The target is a STAS domain-containing protein from Nitrospirota, and the sequence used may be just one domain of it. The site is a largely helical surface, and the binder is a 124-residue nanobody.

Target sequence: MLKITTETDPGRTRITLEGKLAGPWVNELARCWQAAAAQSPNSVQVNLASVTFIDEEGKALLMEMYRSGVELVANGCMNRCVIEKIIASVEERKR

Starting nanobody: QVQLQESGGGLVQAGESLRLSCAASGGTDSIEYMGWFRQAPGKEREFVASISLFTGRTYAMDFVKGRFTISRDNSKNTLYLQMNSLKPEDTAVYYCAARVEPGTFNSPDEYAYWGQGTQVTVSS

Modelled complex:
């Protein structure tokens, strides 16, 4: 189960995730991101602080979002490791 | 570097279908997204649909939802746009585009490589 909350301000969209980013909920996050991008070319942030689990499709979508300029925020140890792996993957490709 | 070549445009009657193709060549391993944009006379270029080469996820504007389908054949390095139930409002030059740098999937300013365009004309 995943709760997705979207807050849109001028110049910024924040997407807050709570629960498990897995299964059909990965598709729901992708739809939320598409909607945010359609409203404005401004920055998008995804807050993962309340996420308890991310499956492989969820990790792939987060990487796609990060490579597209989306800011990923987390303050839990497990989710910080996921973000660090995504960042390392992107930096290696740029080399 | 990346070269894009569109085909499949033409003149059709309202309600008919067309399939656009876009062949990609050159330095294609750096492509993040491929997409279709269109431009009607006197209007700005607008996003139609794109596909992520990393996840395979597709993104499309609501005005074409259910009518247009974007797809890609990895073995042929070819992007497709299947356009069903065409309307006179769909008349435009359709462009294939590729994005190789960070950015959004729907902004034309983020796409570095463009084809020459193919004309689609839908008569009533």
């Amino acid at each position: 189960m995943l709760k997705i909350t979207t807050e849109t301000d001028p110049g910024r969209t924040r997407i807050t995730l709570e629960g498990k980013l897995a299964g059909p909920w990965v598709n729901e996050l992708a739809r939320c991101w598409q909607a945010a991008a359609a409203q404005s070319p401004n920055s998008v942030q995804v807050n993962l602080a309340s996420v308890t689990f991310i499956d492989e499709e969820g990790k792939a979508l987060l990487m796609e979002m990060y490579r597209s300029g989306v800011e990923l925020v987390a303050n839990g140890c497990m989710n910080r490791c996921v973000i660090e792996k995504i960042i390392a993957s992107v930096e290696e490709r740029k080399r | 570097q990346v070269q894009l070549q569109e085909s499949g445009g033409g003149l059709v009657q309202a309600g008919e279908s067309l399939r656009l193709s876009c062949a990609a060549s050159g330095g294609t391993d750096s492509i993040e997204y491929m997409g279709w944009f269109r431009q009607a006379p006197g209007k700005e270029r607008e996003f139609v649909a794109s596909i992520s080469l990393f996840t395979g996820r597709t993104y499309a504007m609501d005005f074409v939802k259910g009518r247009f389908t974007i797809s890609r054949d990895n073995s042929k390095n070819t992007l497709y746009l299947q356009m069903n139930s065409l309307k006179p409002e769909d008349t435009a030059v359709y462009y294939c585009a590729a994005r190789v740098e960070p950015g959004t999937f729907n902004s034309p300013d983020e796409y570095a490589y463009w084809g020459q365009g193919t004309q689609v004309t839908v008569s009533s």

All structures and outcomes here were computed, and none was tested in the laboratory. Numbering is sequential along each chain and follows no antibody scheme.

At the start, the binder's CDR1 and CDR2 gathered around the target's A60, M63, E64, R67 and S68, while parts of CDR2 and CDR3 lay against its W33, Q34 and A37. Each step mutated the binder and was compared with the working design, the best one so far.

## Step 1

Y59L+R99K+G103M changed a CDR2 tyrosine that packed on the target's W33 and Q34 and hydrogen-bonded to E64, plus CDR3 residues grazing R67 and S68 (R99) or bonding to S68 through the backbone (G103). The mutant looked like a large step backward in predicted binding, with no reliable pose. Leucine cannot replace the tyrosine's hydrogen bond, which may have contributed.

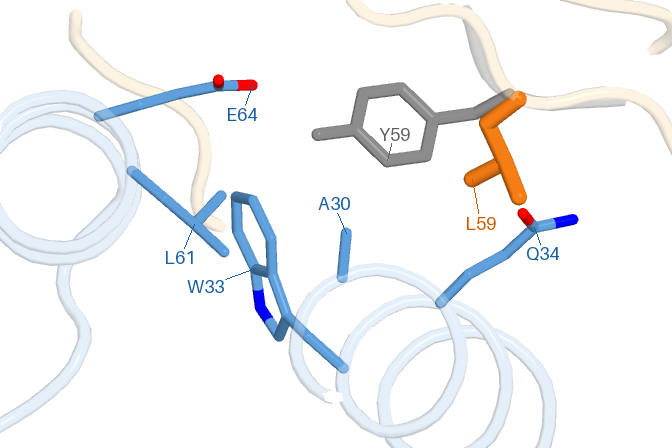
Y59L on the earlier pose near target W33, Q34 and E64, with the old side chain gray, the new one orange and target residues blue. In every panel, a dashed line is a polar contact in that particular model; the text counts only contacts that most of the models share.

## Step 2

Y33L+S52N altered binder residues that both packed on the target's E64, with Y33 also hydrogen-bonding to E64 and S68. The binder was predicted to hold the target far less firmly, and its placement became uncertain. Losing the hydroxyl that could donate to the carboxylate was a plausible cause.

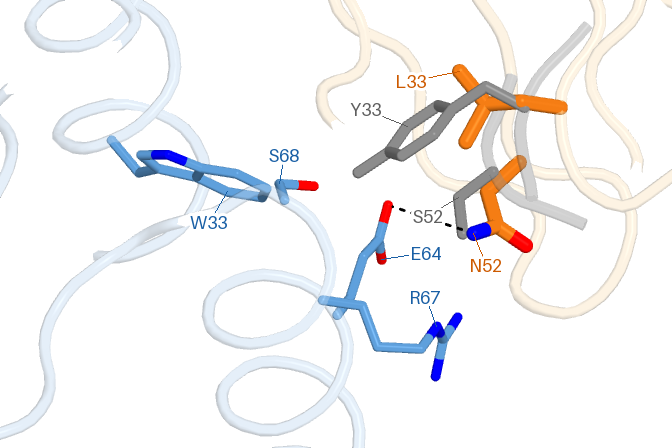
Y33L+S52N near target E64, R67 and S68.

## Step 3

Y33W+F54S+P102D replaced the same tyrosine, a phenylalanine resting on the target's A60, M63 and E64, and a proline brushing R67 and K94. Predicted affinity decreased sharply, and no convincing complex formed. Serine probably covered the nonpolar patch poorly, and tryptophan cannot place a donor where tyrosine does.

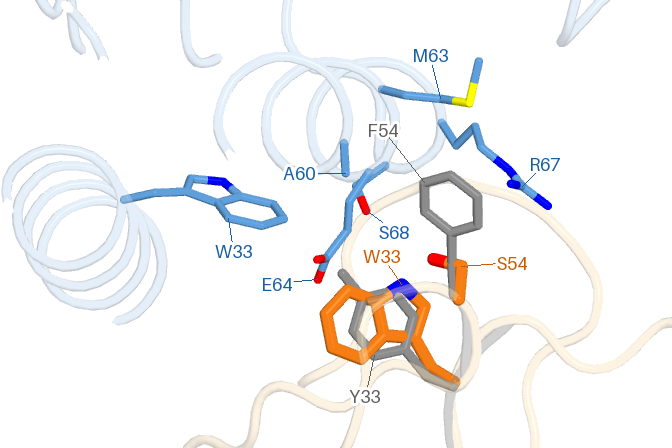
Y33W+F54S on the earlier pose near target A60, M63, E64 and S68.

## Step 4

S30G+Y59A+G103N paired a CDR1 position lacking steady contact with Y59, on the target's W33, Q34 and E64, and G103, beside S68. Introducing them greatly lowered predicted affinity and left the pose unresolved. As in step 1, an aromatic ring and a flexible glycine went together, so neither could be blamed alone.

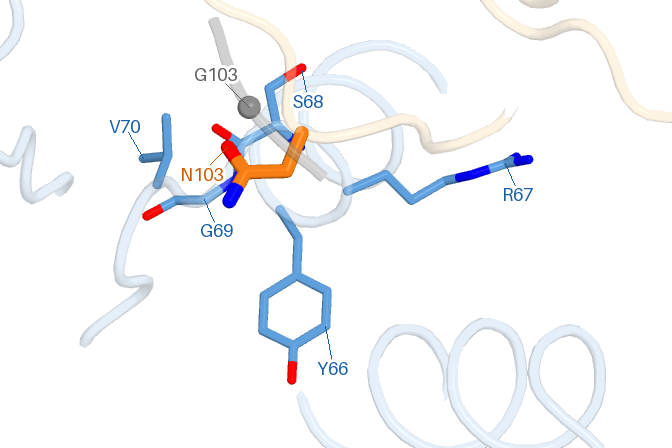
G103N on the earlier pose near target R67, S68 and G69.

## Step 5

T104P+E110Y changed two CDR3 residues: T104 only skimmed the target's S68, and E110 had no steady partner. The variant was predicted to outperform the working design and replaced it. P104 packed on the target's P41 and Y110 grazed N42, while the binder's G103 lost its bond to S68. Proline may have stiffened the loop while adding nonpolar contact, though its effect was not isolated.

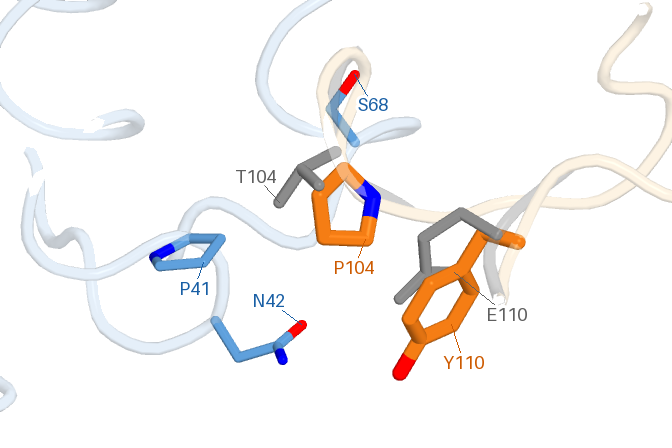
T104P+E110Y near target P41, N42 and S68.

## Step 6

Y33F+Y59F removed the hydroxyls from both binder tyrosines that hydrogen-bonded to the target's E64. Predicted binding went down. F33 still packed on the target's E64, and F59 on W33 and Q34, but their hydrogen bonds vanished, and a new one from the binder's S52 to E64 apparently did not compensate. This was the cleanest evidence that at least one hydroxyl mattered.

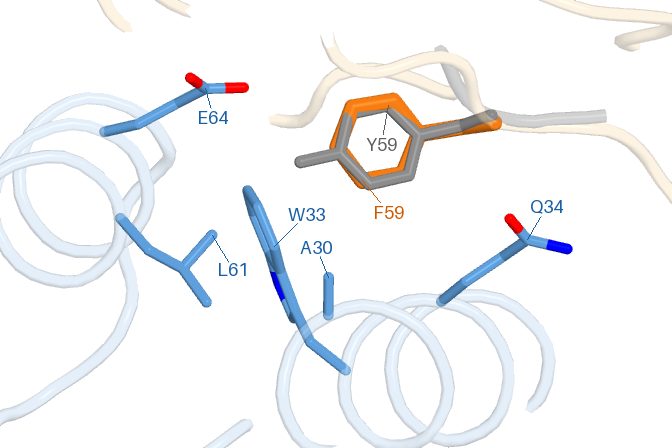
Y59F near target W33, Q34 and E64.

## Step 7

Y33R+P102Q+N106Y replaced a partner of the target's E64 and S68, a proline now packing on R67, and an asparagine bonded to the backbone of A37. The mutant looked like a major setback in predicted binding, without a trustworthy pose. Arginine could in principle pair with E64, but a complementary charge was not enough in this combination.

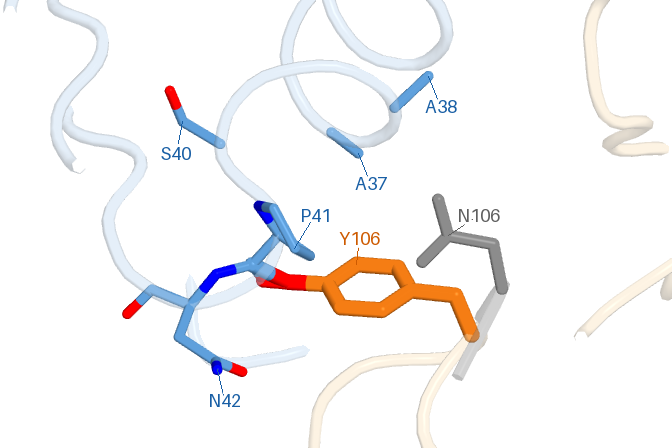
N106Y near target A37, A38 and P41.

## Step 8

S52Y+R99Y+F105V changed a serine against the target's E64, an arginine now hydrogen-bonded to S68, and a ring lying on W33, Q34 and A37. The binder was predicted to hold the target about as firmly, so the working design stayed.

In a shifted pose, Y52 packed on the target's E64, Y99 had no steady contact, and V105 packed on Q34 and bonded to it through the backbone. The binder's P104 gained packing on target A37 and A38, while its F54 left M63 and its T55 lost contacts with A60 and E64. Gains and losses seemed to cancel.

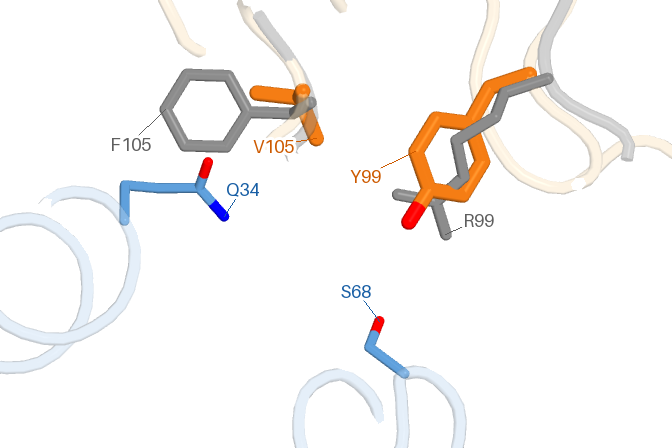
F105V+R99Y near target Q34 and S68, with the old binder laid onto the new pose.

## Step 9

S52H+T55Y+R99W put large rings at binder positions touching the target's E64 (S52), A60 and E64 (T55), and S68 (R99). Predicted affinity fell steeply, with no dependable pose. Since positions 52 and 99 had just accepted tyrosines, losing the small hydrogen-bonding T55 was a reasonable suspect.

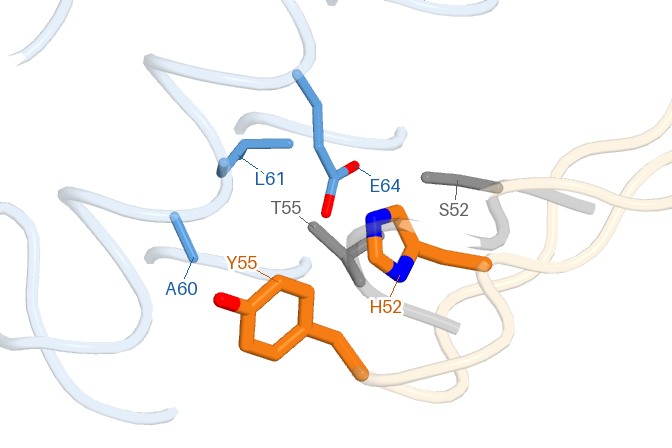
T55Y+S52H near target A60, L61 and E64.

## Step 10

E32Y+S52H+Y110D replaced the glutamate salt-bridged to the target's R67, the serine against E64 and the tyrosine grazing N42. Introducing them lowered predicted affinity drastically, and the binder found no clear position. Removing the charge opposite R67 may have hurt, although S52H had also featured in the previous loss.

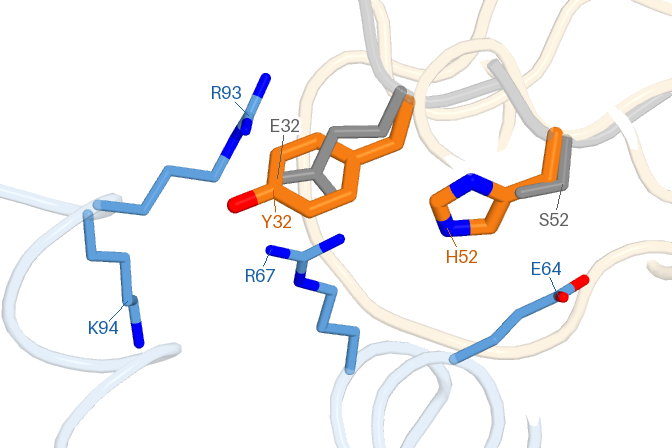
E32Y+S52H near target E64, R67 and K94.

## Step 11

Y33R+T55H+Y110S exchanged two hydrogen-bond partners of the target's E64, along with the light contact to N42. The working design remained by far the better predicted binder, and the variant had no credible pose. Disturbing two donors around one carboxylate was the likeliest explanation.

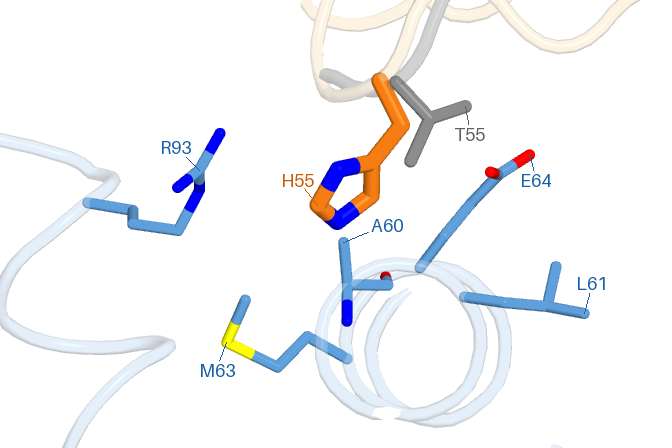
T55H on the earlier pose near target A60, L61 and E64.

## Step 12

Y59W+F105L+Y110F altered both binder rings on the target's W33 and Q34, the first also bonded to E64, plus the tyrosine near N42. The direction of predicted binding was downward.

The pose moved: W59 packed on the target's W33, Q34 and A37, L105 merely brushed A37, and F110 had no steady contact. Despite new packing elsewhere, binder positions 33, 52 and 59 all lost E64, suggesting that nonpolar contact was a poor substitute for that polar cluster.

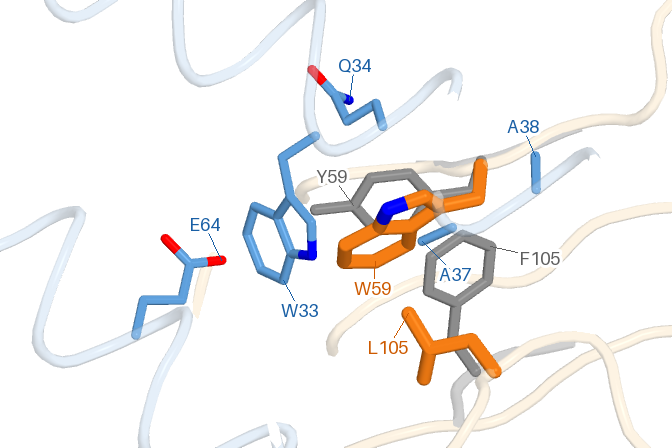
Y59W+F105L near target W33, Q34, A37 and E64, with the old binder laid onto the new pose.

## Step 13

E32Q+Y59K+F105S neutralized the partner of the target's R67 and replaced both rings on W33 and Q34. The mutant looked much worse in predicted binding and could not be placed reliably. A salt bridge and considerable nonpolar surface went at once, and either loss could have mattered.

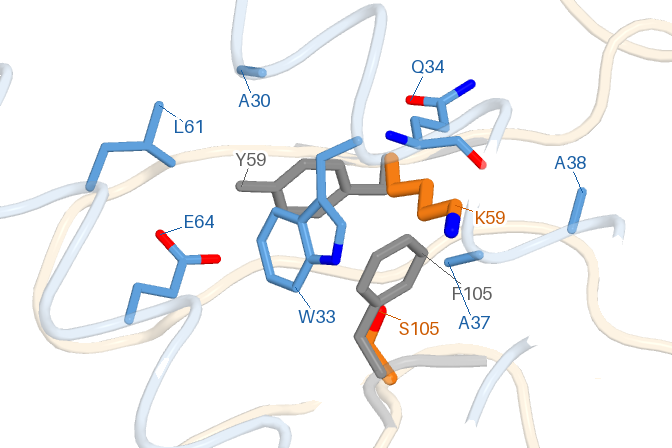
Y59K+F105S on the earlier pose near target W33, Q34, A37 and E64.

## Step 14

Y33F+G103H removed the hydroxyl directed at the target's E64 and S68, and enlarged a glycine whose backbone now bonded to that of R67. The binder was predicted to grip far less firmly, with no settled pose. Y33F had kept a pose in step 6, which pointed toward G103H, perhaps because this loop needed glycine's flexibility.

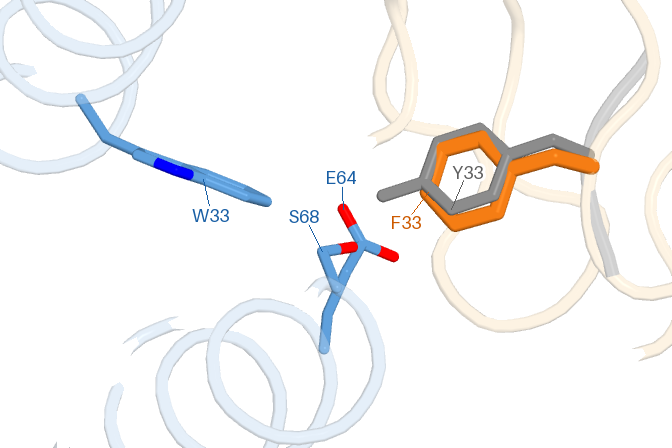
Y33F near target W33, E64 and S68.

## Step 15

E32D+F54L+R99Q shortened the acid paired with the target's R67, replaced a ring now on M63 and R93, and changed the arginine bonded to S68. Predicted affinity increased, and this became the working design.

D32 kept the salt bridge, L54 packed on the target's M63 and E64, and Q99 made no steady contact. Leucine may have fitted more neatly, or removing a positive charge near R67 may have helped, but the contacts did not settle it.

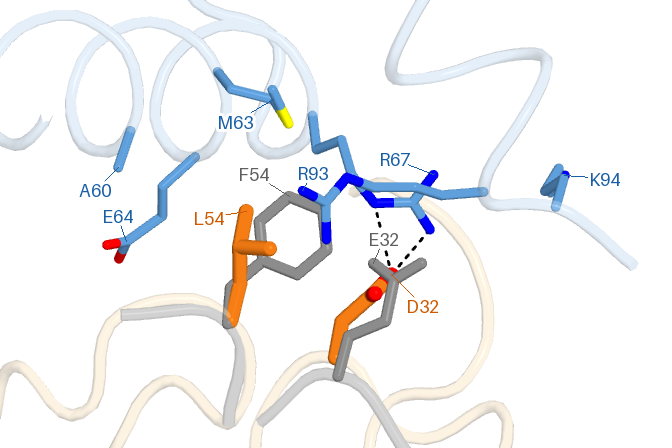
F54L+E32D near target M63, E64, R67 and R93.

## Step 16

L54W+F105W enlarged the binder residues on the target's M63 and E64 and on its W33, Q34 and A37. Introducing them lowered predicted affinity. W54 additionally reached the target's R67, V90 and R93, while W105 kept the old partners. The contacts did not explain the decline, but wider coverage evidently was no guarantee of improvement.

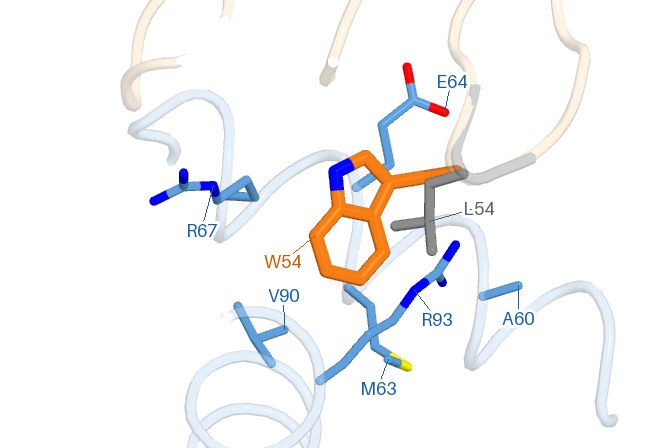
L54W near target M63, R67, V90 and R93.

## Step 17

Y33F+S52R+L54D changed three binder residues touching the target's E64, with L54 also on M63. The working design was predicted to be much the stronger binder, and the variant lacked a reliable pose. Aspartate would put a negative charge beside both a methionine and a glutamate, probably a poor match for either.

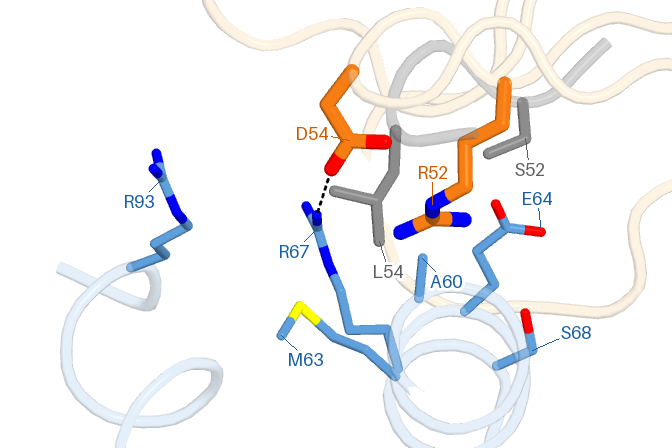
L54D+S52R near target M63, E64 and R67.

## Step 18

Y59I+P102G replaced the tyrosine spanning the target's W33, Q34 and E64 and the proline on R67. Predicted binding moved downward. I59 retained only Q34, G102 scarcely reached R67, and the binder's F105 lost its packing on Q34. The smaller residues probably left the interface less well filled.

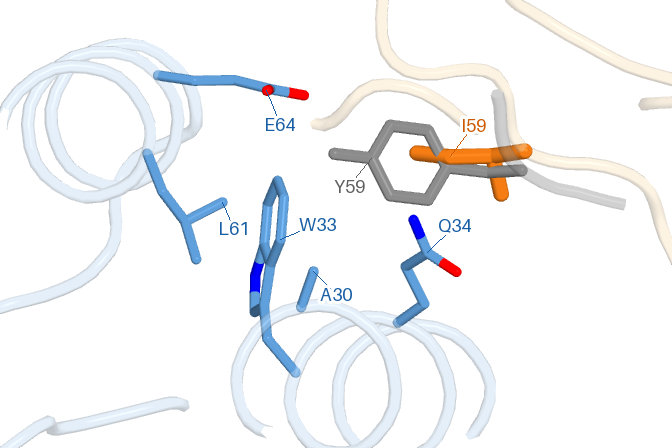
Y59I near target W33, Q34 and E64.

## Step 19

E101K+N106D+D109E changed CDR3 residues that grazed the target's K94, bonded to the backbone of A37, and had no steady contact, respectively. The mutant looked like an improvement in predicted binding and became the working design.

D106 packed on the target's Q34, while K101 and E109 had no steady partners. In a shifted pose, the binder's R57 gained a salt bridge to target E57 and the backbone of its L54 bonded to R93, though some packing was lost, including binder Y59 on target W33. The benefit may therefore have come indirectly, through reseating.

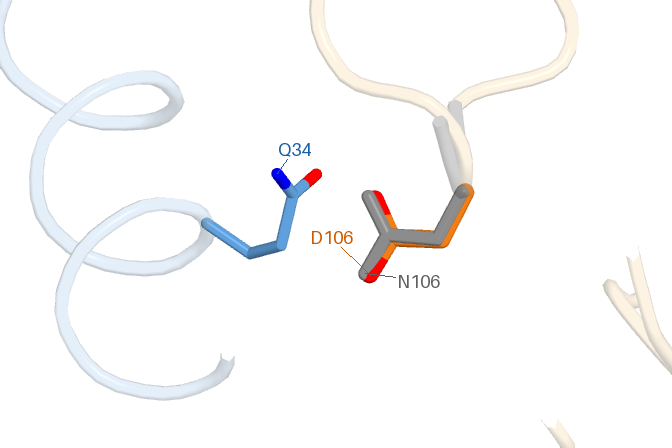
N106D near target Q34, with the old binder laid onto the new pose.

## What the target wants

The best design combined the mutations from steps 5, 15 and 19. It was predicted to bind far better than the start, with moderate confidence in its interface.

Final sequence: QVQLQESGGGLVQAGESLRLSCAASGGTDSIDYMGWFRQAPGKEREFVASISLLTGRTYAMDFVKGRFTISRDNSKNTLYLQMNSLKPEDTAVYYCAAQVKPGPFDSPEYYAYWGQGTQVTVSS

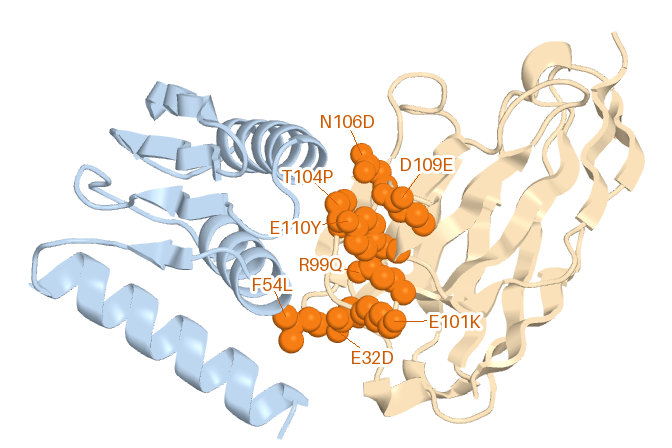
The final complex, with the target pale blue, the binder pale orange and side chains differing from the start as orange spheres.

The predictions favor surrounding the target's E64 with hydrogen-bond donors. The binder's Y33, T55 and Y59 supplied them, with S52 packed alongside and R57 forming salt bridges to target E57 and E64. They also favor an acid at binder position 32, facing the target's R67 and K94, and a medium-sized nonpolar residue at 54, against M63. In CDR3, they favor P102 and G103 near the target's S68, P104 on A37, and F105 on W33 and Q34, although valine at 105 was tolerated in one combination.

The predictions argue against replacing the binder's Y33, T55, Y59 or G103, neutralizing position 32, making position 54 polar, or adding tryptophans simply for more contact. Because every step combined mutations, these preferences remain inferences rather than isolated effects.